The target is a UPF0033 domain-containing protein from Alkalibaculum sporogenes, and the sequence used here may be a single domain of it. The site is a helical surface, which an 80-residue minibinder meets with its third and fourth helices.

Target sequence: MYKMANIKTLNLYDERCTPILTKTIKELSYMNTNDVLVLNTDNHCALKKVRNLCEERGYHVEIEKLGINDMRYTIRV

Starting binder sequence: SEEEEELEYLSPKVIAKIKEFLEKEYPELLKVFEKFIEKKKKGEKKISEEEENKLLRILRRLYEKGLTDLAEALNKMINS

Predicted starting complex, target first:
């Protein structure tokens, strides 16, 4: 019998880039292998830094631009 | 007051514990943390992109090591 992966959604709108990054780092620290964090934000400045974090840790990340002010990062730990 | 809340994030005990962690585990990040603390003591709020990246790395390492109280304090200092 195997354990199902957890999915957590983090909605961060009207926030500056730094709080988005520190909150994302905190949430990821509580997650296990194969868990998924879905980060939704209106701030494009997080793109490079979220991608770099995921690359450094070996997390898979998919990035979707859902609208002008609507970015979604799907991060698998 | 708001000034008193900011000073809570600069606790000498917390700063010393983070420095001790960095000296032992990640000495290459110690200078960046020390510079950040000096900026906060002077009331400077601006953090360069390079400085921020390294502070975020320190934050991640603290969480990864289970040093959650230290990580939360640094998290607040970064965002203050």
């Amino acid at each position: 019998m195997y354990k199902m992966a957890n999915i957590k959604t983090l909605n961060l709108y009207d926030e500056r880039c730094t709080p988005i990054l520190t909150k994302t780092i905190k949430e990821l620290s509580y997650m296990n292998t194969n868990d998924v964090l879905v980060l939704n934000t209106d701030n494009h400045c997080a793109l490079k830094k979220v991608r770099n974090l995921c690359e450094e840790r070996g997390y898979h990340v998919e990035i979707e631009k859902l609208g002008i002010n609507d970015m979604r990062y799907t991060i698998r730990v | 007051s708001e000034e008193e809340e900011e000073l809570e994030y600069l606790s000498p005990k917390v700063i010393a514990k983070i420095k001790e962690f960095l000296e032992k585990e990640y000495p290459e990040l110690l200078k960046v943390f020390e510079k950040f603390i000096e900026k906060k003591k002077k009331g400077e709020k601006k953090i360069s992109e390079e400085e921020e990246n390294k502070l975020l790395r320190i934050l991640r390492r603290l969480y990864e090591k289970g040093l959650t109280d230290l990580a939360e304090a640094l998290n607040k200092m970064i965002n203050s």

On the target, Leu21, Thr22 and Ile25 form a largely nonpolar patch, with Thr18, Pro19, Lys26 and Ser29 along the same stretch. A second stretch presents Lys49, Leu53, Glu56 and Arg57. All structures and binding effects described here are computed, not measured.

## Variant 1: positions 52 and 75

The binder changes p.Glu52Tyr and p.Asn75Thr give a far poorer predicted binder than the starting design. Originally, binder Glu52 hydrogen-bonds to target Thr18 and forms a salt bridge with target Lys49, while binder Asn75 hydrogen-bonds to target Thr22. The variant cannot be placed reliably on the target, so its contacts are unknown and neither change can be singled out. The starting design remains the current lead.

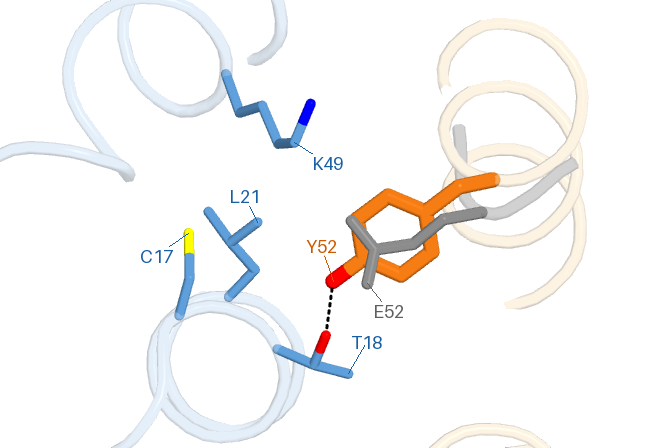
The binder change p.Glu52Tyr, with the old side chain in gray, the new one in orange, and target Cys17, Thr18, Leu21 and Lys49 in blue. Here and below, any dashes link polar atoms that lie close in one sampled model; a bond that most other predictions lack is treated as absent in the text.

## Variant 2: positions 53 and 72

Together, p.Asn53Asp and p.Glu72Asp are predicted to boost binding. Binder Asn53 only grazes target Lys49, whereas the negatively charged Asp53 forms a salt bridge with it, as binder Glu49 now does too. At binder position 72, the shorter aspartate keeps the salt bridge to target Lys26 but no longer rests against that side chain. Better charge pairing around Lys49 is a plausible source of the gain, though the changes are not tested separately. Both are carried forward.

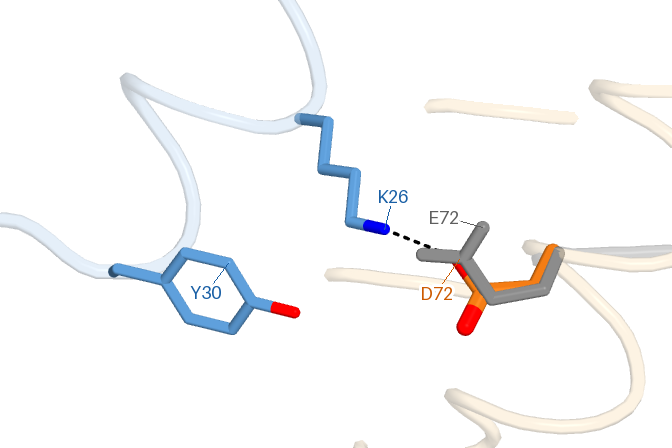
The binder change p.Glu72Asp beside target Lys26 and Tyr30.

## Variant 3: positions 52 and 63

With p.Glu52Leu and p.Tyr63Glu, the modelled interaction gets much weaker. Leucine cannot make the polar bonds of binder Glu52 to target Thr18 and Lys49. Glutamate lacks the broad ring that binder Tyr63 lays across target Ile25, Lys26 and Ser29. Either loss could matter, but no dependable bound arrangement emerges, and both changes are dropped.

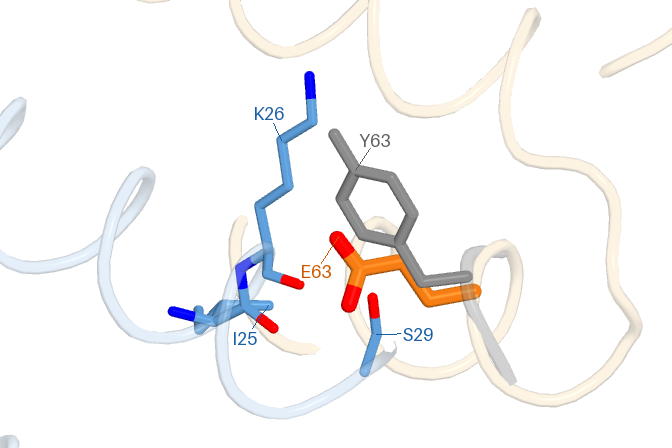
The binder change p.Tyr63Glu, overlaid on the earlier design's pose, with target Ile25, Lys26 and Ser29.

## Variant 4: positions 60 and 78

The pair p.Arg60Met and p.Ile78Leu is expected to enhance affinity. Binder Arg60 lies against target Leu53 and Arg57 and pairs with target Glu56, but its positive charge sits close to that of target Arg57. Neutral Met60 rests against target Glu56 and Arg57, and binder Arg61 takes up a salt bridge to Glu56. In the fourth helix, binder Ile78 only brushes target Thr18 and Thr22, while Leu78 settles against Thr22.

There are costs: binder Glu64 loses its salt bridge to target Arg57, and binder Glu49 its packing against target Lys49. Reduced repulsion, a closer fit at position 78, or both may outweigh them. This variant becomes the current lead.

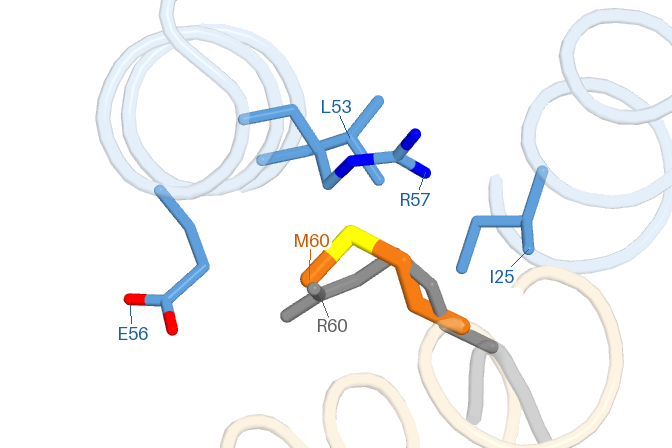
The binder change p.Arg60Met among target Ile25, Leu53, Glu56 and Arg57.

## Variant 5: positions 53 and 57

Combining p.Asp53Glu with p.Arg57Glu is predicted to diminish binding. Binder Glu53 keeps its charge but loses the salt bridge to target Lys49, and merely skims target Asn52. At binder position 57, a salt bridge to target Glu56 gives way to two neighboring negative charges. Binder Met60 shifts from target Glu56 to Ile25, and binder Glu64 regains its bridge to target Arg57, apparently without making up for the two lost pairs. Neither change is kept.

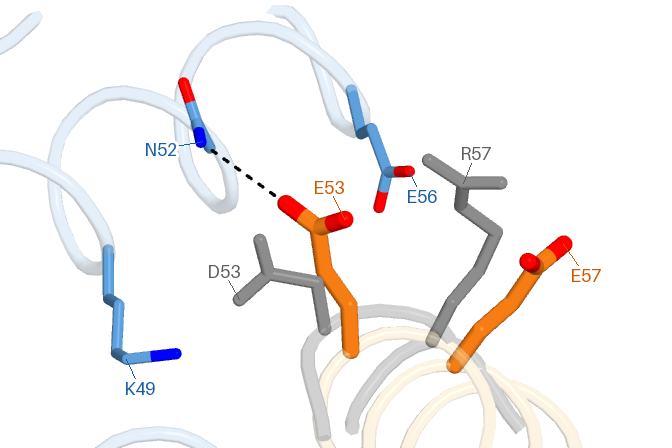
The binder changes p.Asp53Glu and p.Arg57Glu with target Lys49, Asn52 and Glu56.

## Variant 6: positions 63 and 75

A variant carrying p.Tyr63Thr and p.Asn75Asp is far inferior by the score. Threonine is probably too small to cover target Ile25, Lys26 and Ser29 as binder Tyr63 does. Aspartate puts a charge where neutral binder Asn75 hydrogen-bonds to target Thr22. Without a trustworthy model of this complex, both explanations are tentative. The current lead stands.

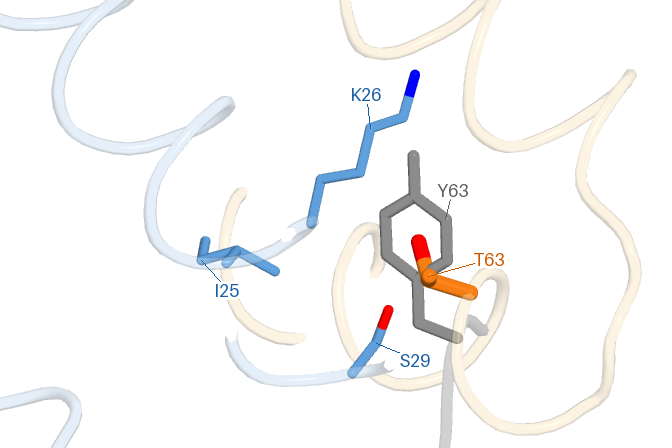
The binder change p.Tyr63Thr facing target Ile25, Lys26 and Ser29.

## Variant 7: position 59

On its own, p.Leu59Arg is expected to reduce affinity sharply. Binder Leu59 sits against target Thr22 and Ile25, and with arginine there the binder has no reliable placement. A long, charged side chain probably suits this patch poorly, since burying a charge costs it its favorable contact with water. Leucine stays.

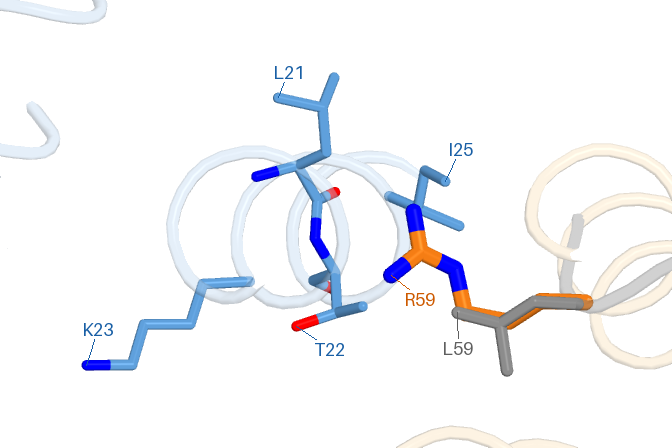
The binder change p.Leu59Arg, superimposed on the earlier design's pose, with target Leu21, Thr22, Lys23 and Ile25.

## Variant 8: positions 52 and 72

After p.Glu52His and p.Asp72Glu, predicted binding is about the same. Binder His52 retains the hydrogen bond to target Thr18 and replaces the salt bridge to target Lys49 with a hydrogen bond and packing. Either acid at binder position 72 pairs with target Lys26. This suggests that position 52 need not be charged, although opposing effects could be cancelling. The current lead keeps Glu52 and Asp72.

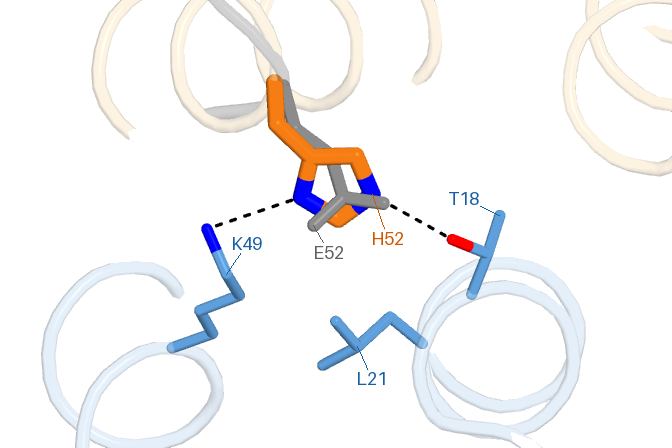
The binder change p.Glu52His near target Thr18, Leu21 and Lys49.

## Variant 9: positions 53 and 63

Introducing p.Asp53Tyr and p.Tyr63Val makes a much poorer predicted binder. The first removes the charge that pairs with target Lys49, and the second removes the ring covering target Ile25, Lys26 and Ser29. The new contacts cannot be assigned with confidence. Valine's nonpolar character may not compensate for its small size, but the accompanying change prevents a firm conclusion. Both are discarded.

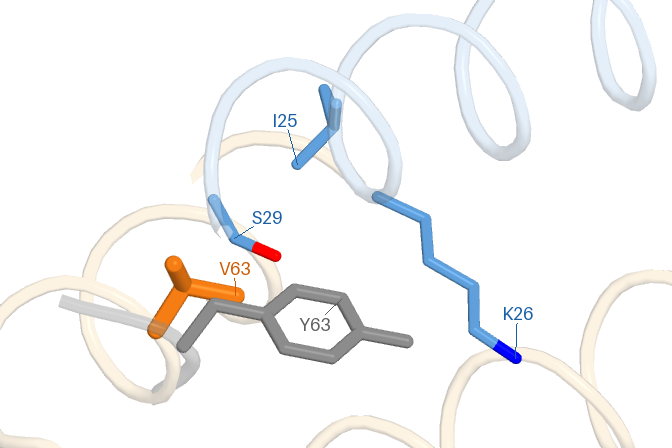
The binder change p.Tyr63Val opposite target Ile25, Lys26 and Ser29.

## Variant 10: position 75

With p.Asn75His alone, the modelled interaction gets weaker. Binder His75 preserves the hydrogen bond to target Thr22 and adds packing against it, so the contacts do not explain the decline. An added contact is no guarantee of improvement, and Asn75 is retained.

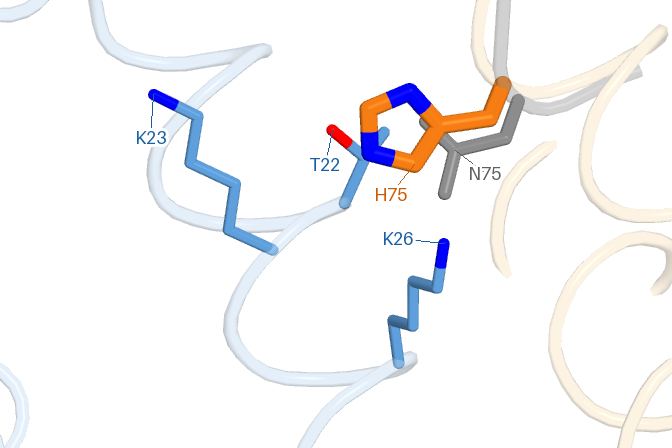
The binder change p.Asn75His with target Thr22, Lys23 and Lys26.

## Variant 11: position 52

The single change p.Glu52Asn yields a better predicted binder. Binder Asn52 keeps the hydrogen bond to target Thr18 and gives up the salt bridge to target Lys49, so contacts alone do not account for the gain. One possibility is that binder Glu49 and Asp53 already satisfy that lysine, leaving a short, neutral amide as the better fit beside Thr18. Asn52 joins the current lead.

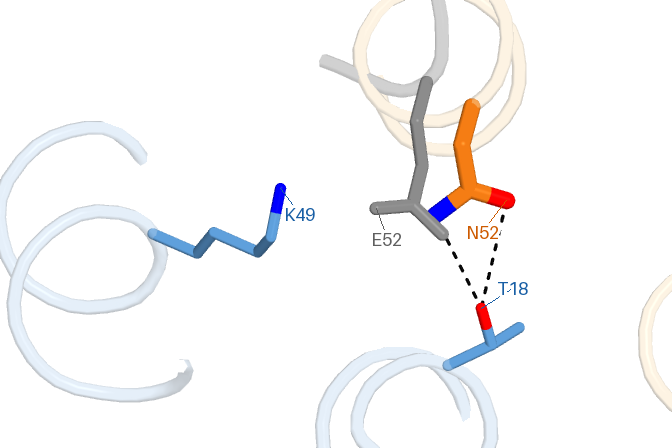
The binder change p.Glu52Asn beside target Thr18 and Lys49.

## Variant 12: positions 56 and 57

The changes p.Leu56Val and p.Arg57Ile are predicted to diminish binding greatly. Binder Leu56 nestles against target Leu21 and Ile25, whereas the shorter valine scarcely reaches Ile25. Binder Ile57 loses arginine's salt bridge to target Glu56 and makes no lasting contact in its place. Binder Glu49 gains packing against target Lys49, but this seems little compensation for losing both nonpolar contact and a charge pair. Neither change goes forward.

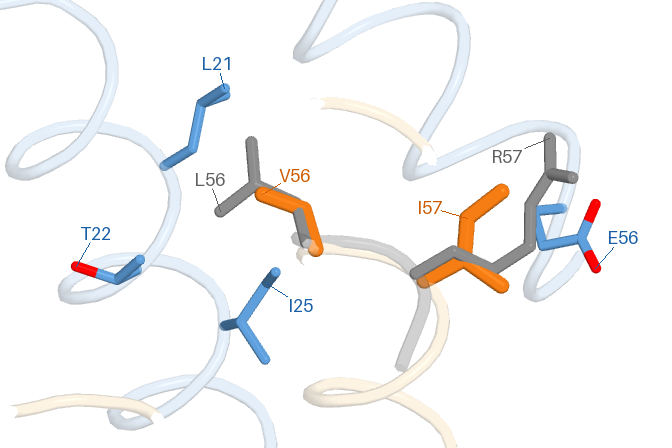
The binder changes p.Leu56Val and p.Arg57Ile with target Leu21, Thr22, Ile25 and Glu56.

## Variant 13: positions 46 and 75

Pairing p.Lys46Glu with p.Asn75Ala leaves the expected affinity essentially unchanged. Binder position 46 lies in a loop, where neither residue engages the target consistently. Binder Ala75 still touches target Thr22 but loses the hydrogen bond, and binder Glu64 stops leaning on target Arg57. The hydrogen bond at position 75 therefore appears dispensable in this setting. The current lead is unaltered.

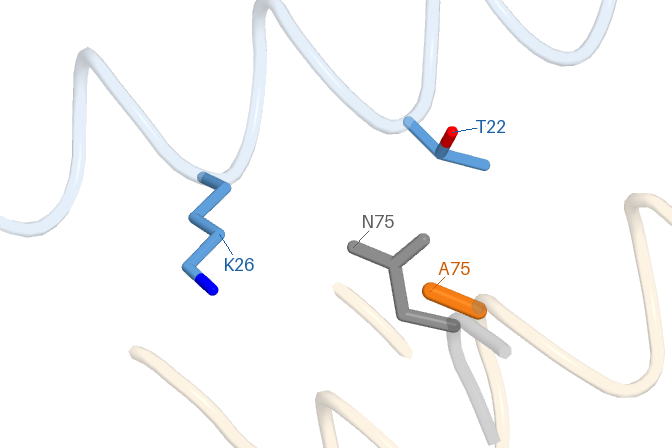
The binder change p.Asn75Ala near target Thr22 and Lys26.

## Variant 14: positions 49 and 57

The variant with p.Glu49Asn and p.Arg57Gln is inferior by the score. At binder position 49, the salt bridge to target Lys49 becomes a hydrogen bond, and binder Asn52 also picks up a hydrogen bond to that lysine. Binder Gln57 makes only glancing contact with target Glu56, where arginine forms a salt bridge. Neutral amides seem not to replace these charge pairs, though the share of each is unknown. Both charged residues stay.

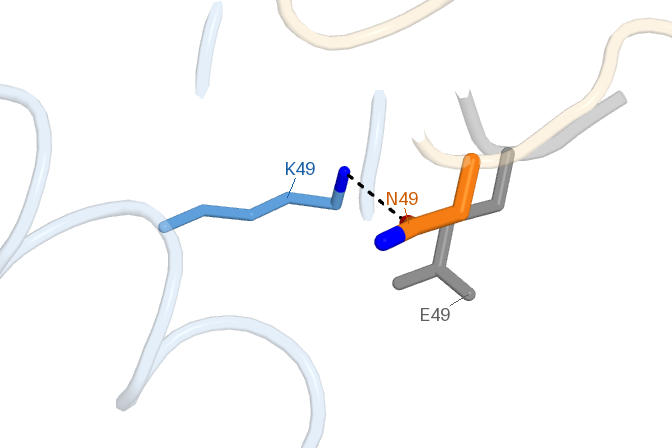
The binder change p.Glu49Asn next to target Lys49.

## Variant 15: position 52

Lengthening the side chain by one carbon through p.Asn52Gln is expected to reduce affinity. Binder Gln52 keeps the hydrogen bond to target Thr18 and adds one to target Lys49, so no lost contact explains the result. A longer, more flexible side chain may cost more to hold in place, which would also fit asparagine's advantage over glutamate. Asn52 remains.

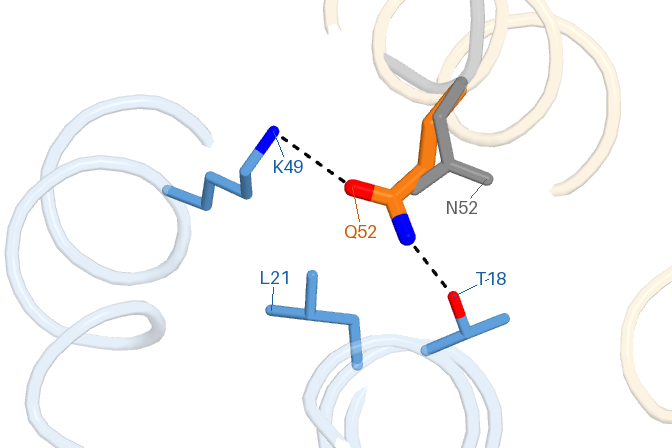
The binder change p.Asn52Gln with target Thr18, Leu21 and Lys49.

## Variant 16: position 78

With p.Leu78Phe, the modelled interaction gets far weaker. Binder Leu78 lies against target Thr22, and Phe78 contacts both Thr18 and Thr22. The wider contact offers no explanation, though the rigid ring might disturb how the binder's fourth helix sits. Leucine is kept.

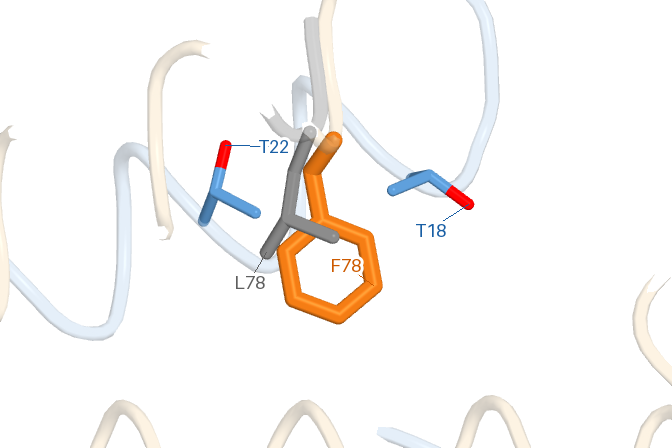
The binder change p.Leu78Phe beside target Thr18 and Thr22.

## The resulting design

The best design overall is variant 11, a far better predicted binder than the start, with a confidently modelled interface. It carries p.Glu52Asn, p.Asn53Asp, p.Arg60Met, p.Glu72Asp and p.Ile78Leu.

Final binder sequence: SEEEEELEYLSPKVIAKIKEFLEKEYPELLKVFEKFIEKKKKGEKKISEEENDKLLRILMRLYEKGLTDLADALNKMLNS

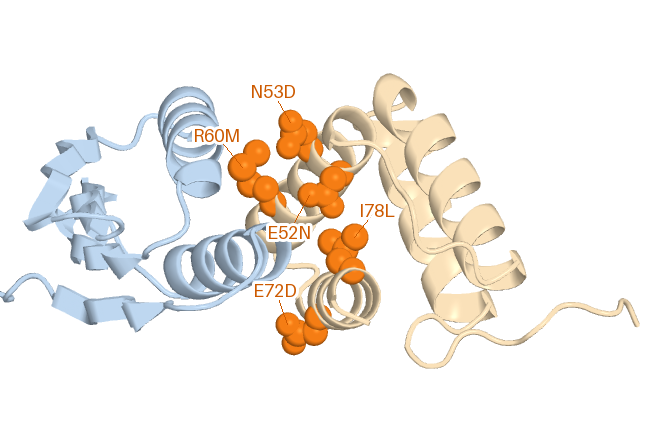
The whole final complex, with the target in pale blue, the binder in pale orange, and side chains that differ from the start as orange spheres.

## What this target wants

The predictions favor a nonpolar center, with binder Leu56, Leu59 and Tyr63 gathered around target Ile25. The evidence is most direct at position 59, where arginine alone disrupts the modelled complex. Variants that shorten Leu56 or replace the ring of Tyr63 also fare very badly, although each carries a second change.

Around this center, they favor complementary charges: binder Glu49 and Asp53 for target Lys49, either acid at binder position 72 for target Lys26, and binder Arg57 and Arg61 for target Glu56. Neutral methionine at binder position 60 avoids a like charge beside target Arg57. These preferences rest on paired changes and modelled contacts, so their individual weights are uncertain.

Near target Thr18, Pro19 and Thr22, the predictions favor modest size: asparagine at binder position 52, asparagine or alanine at 75, and leucine at 78, alongside the unchanged Asn79. They argue against a longer amide at 52 and rings at 75 or 78, even when these add contacts, and against bringing charge into the nonpolar center.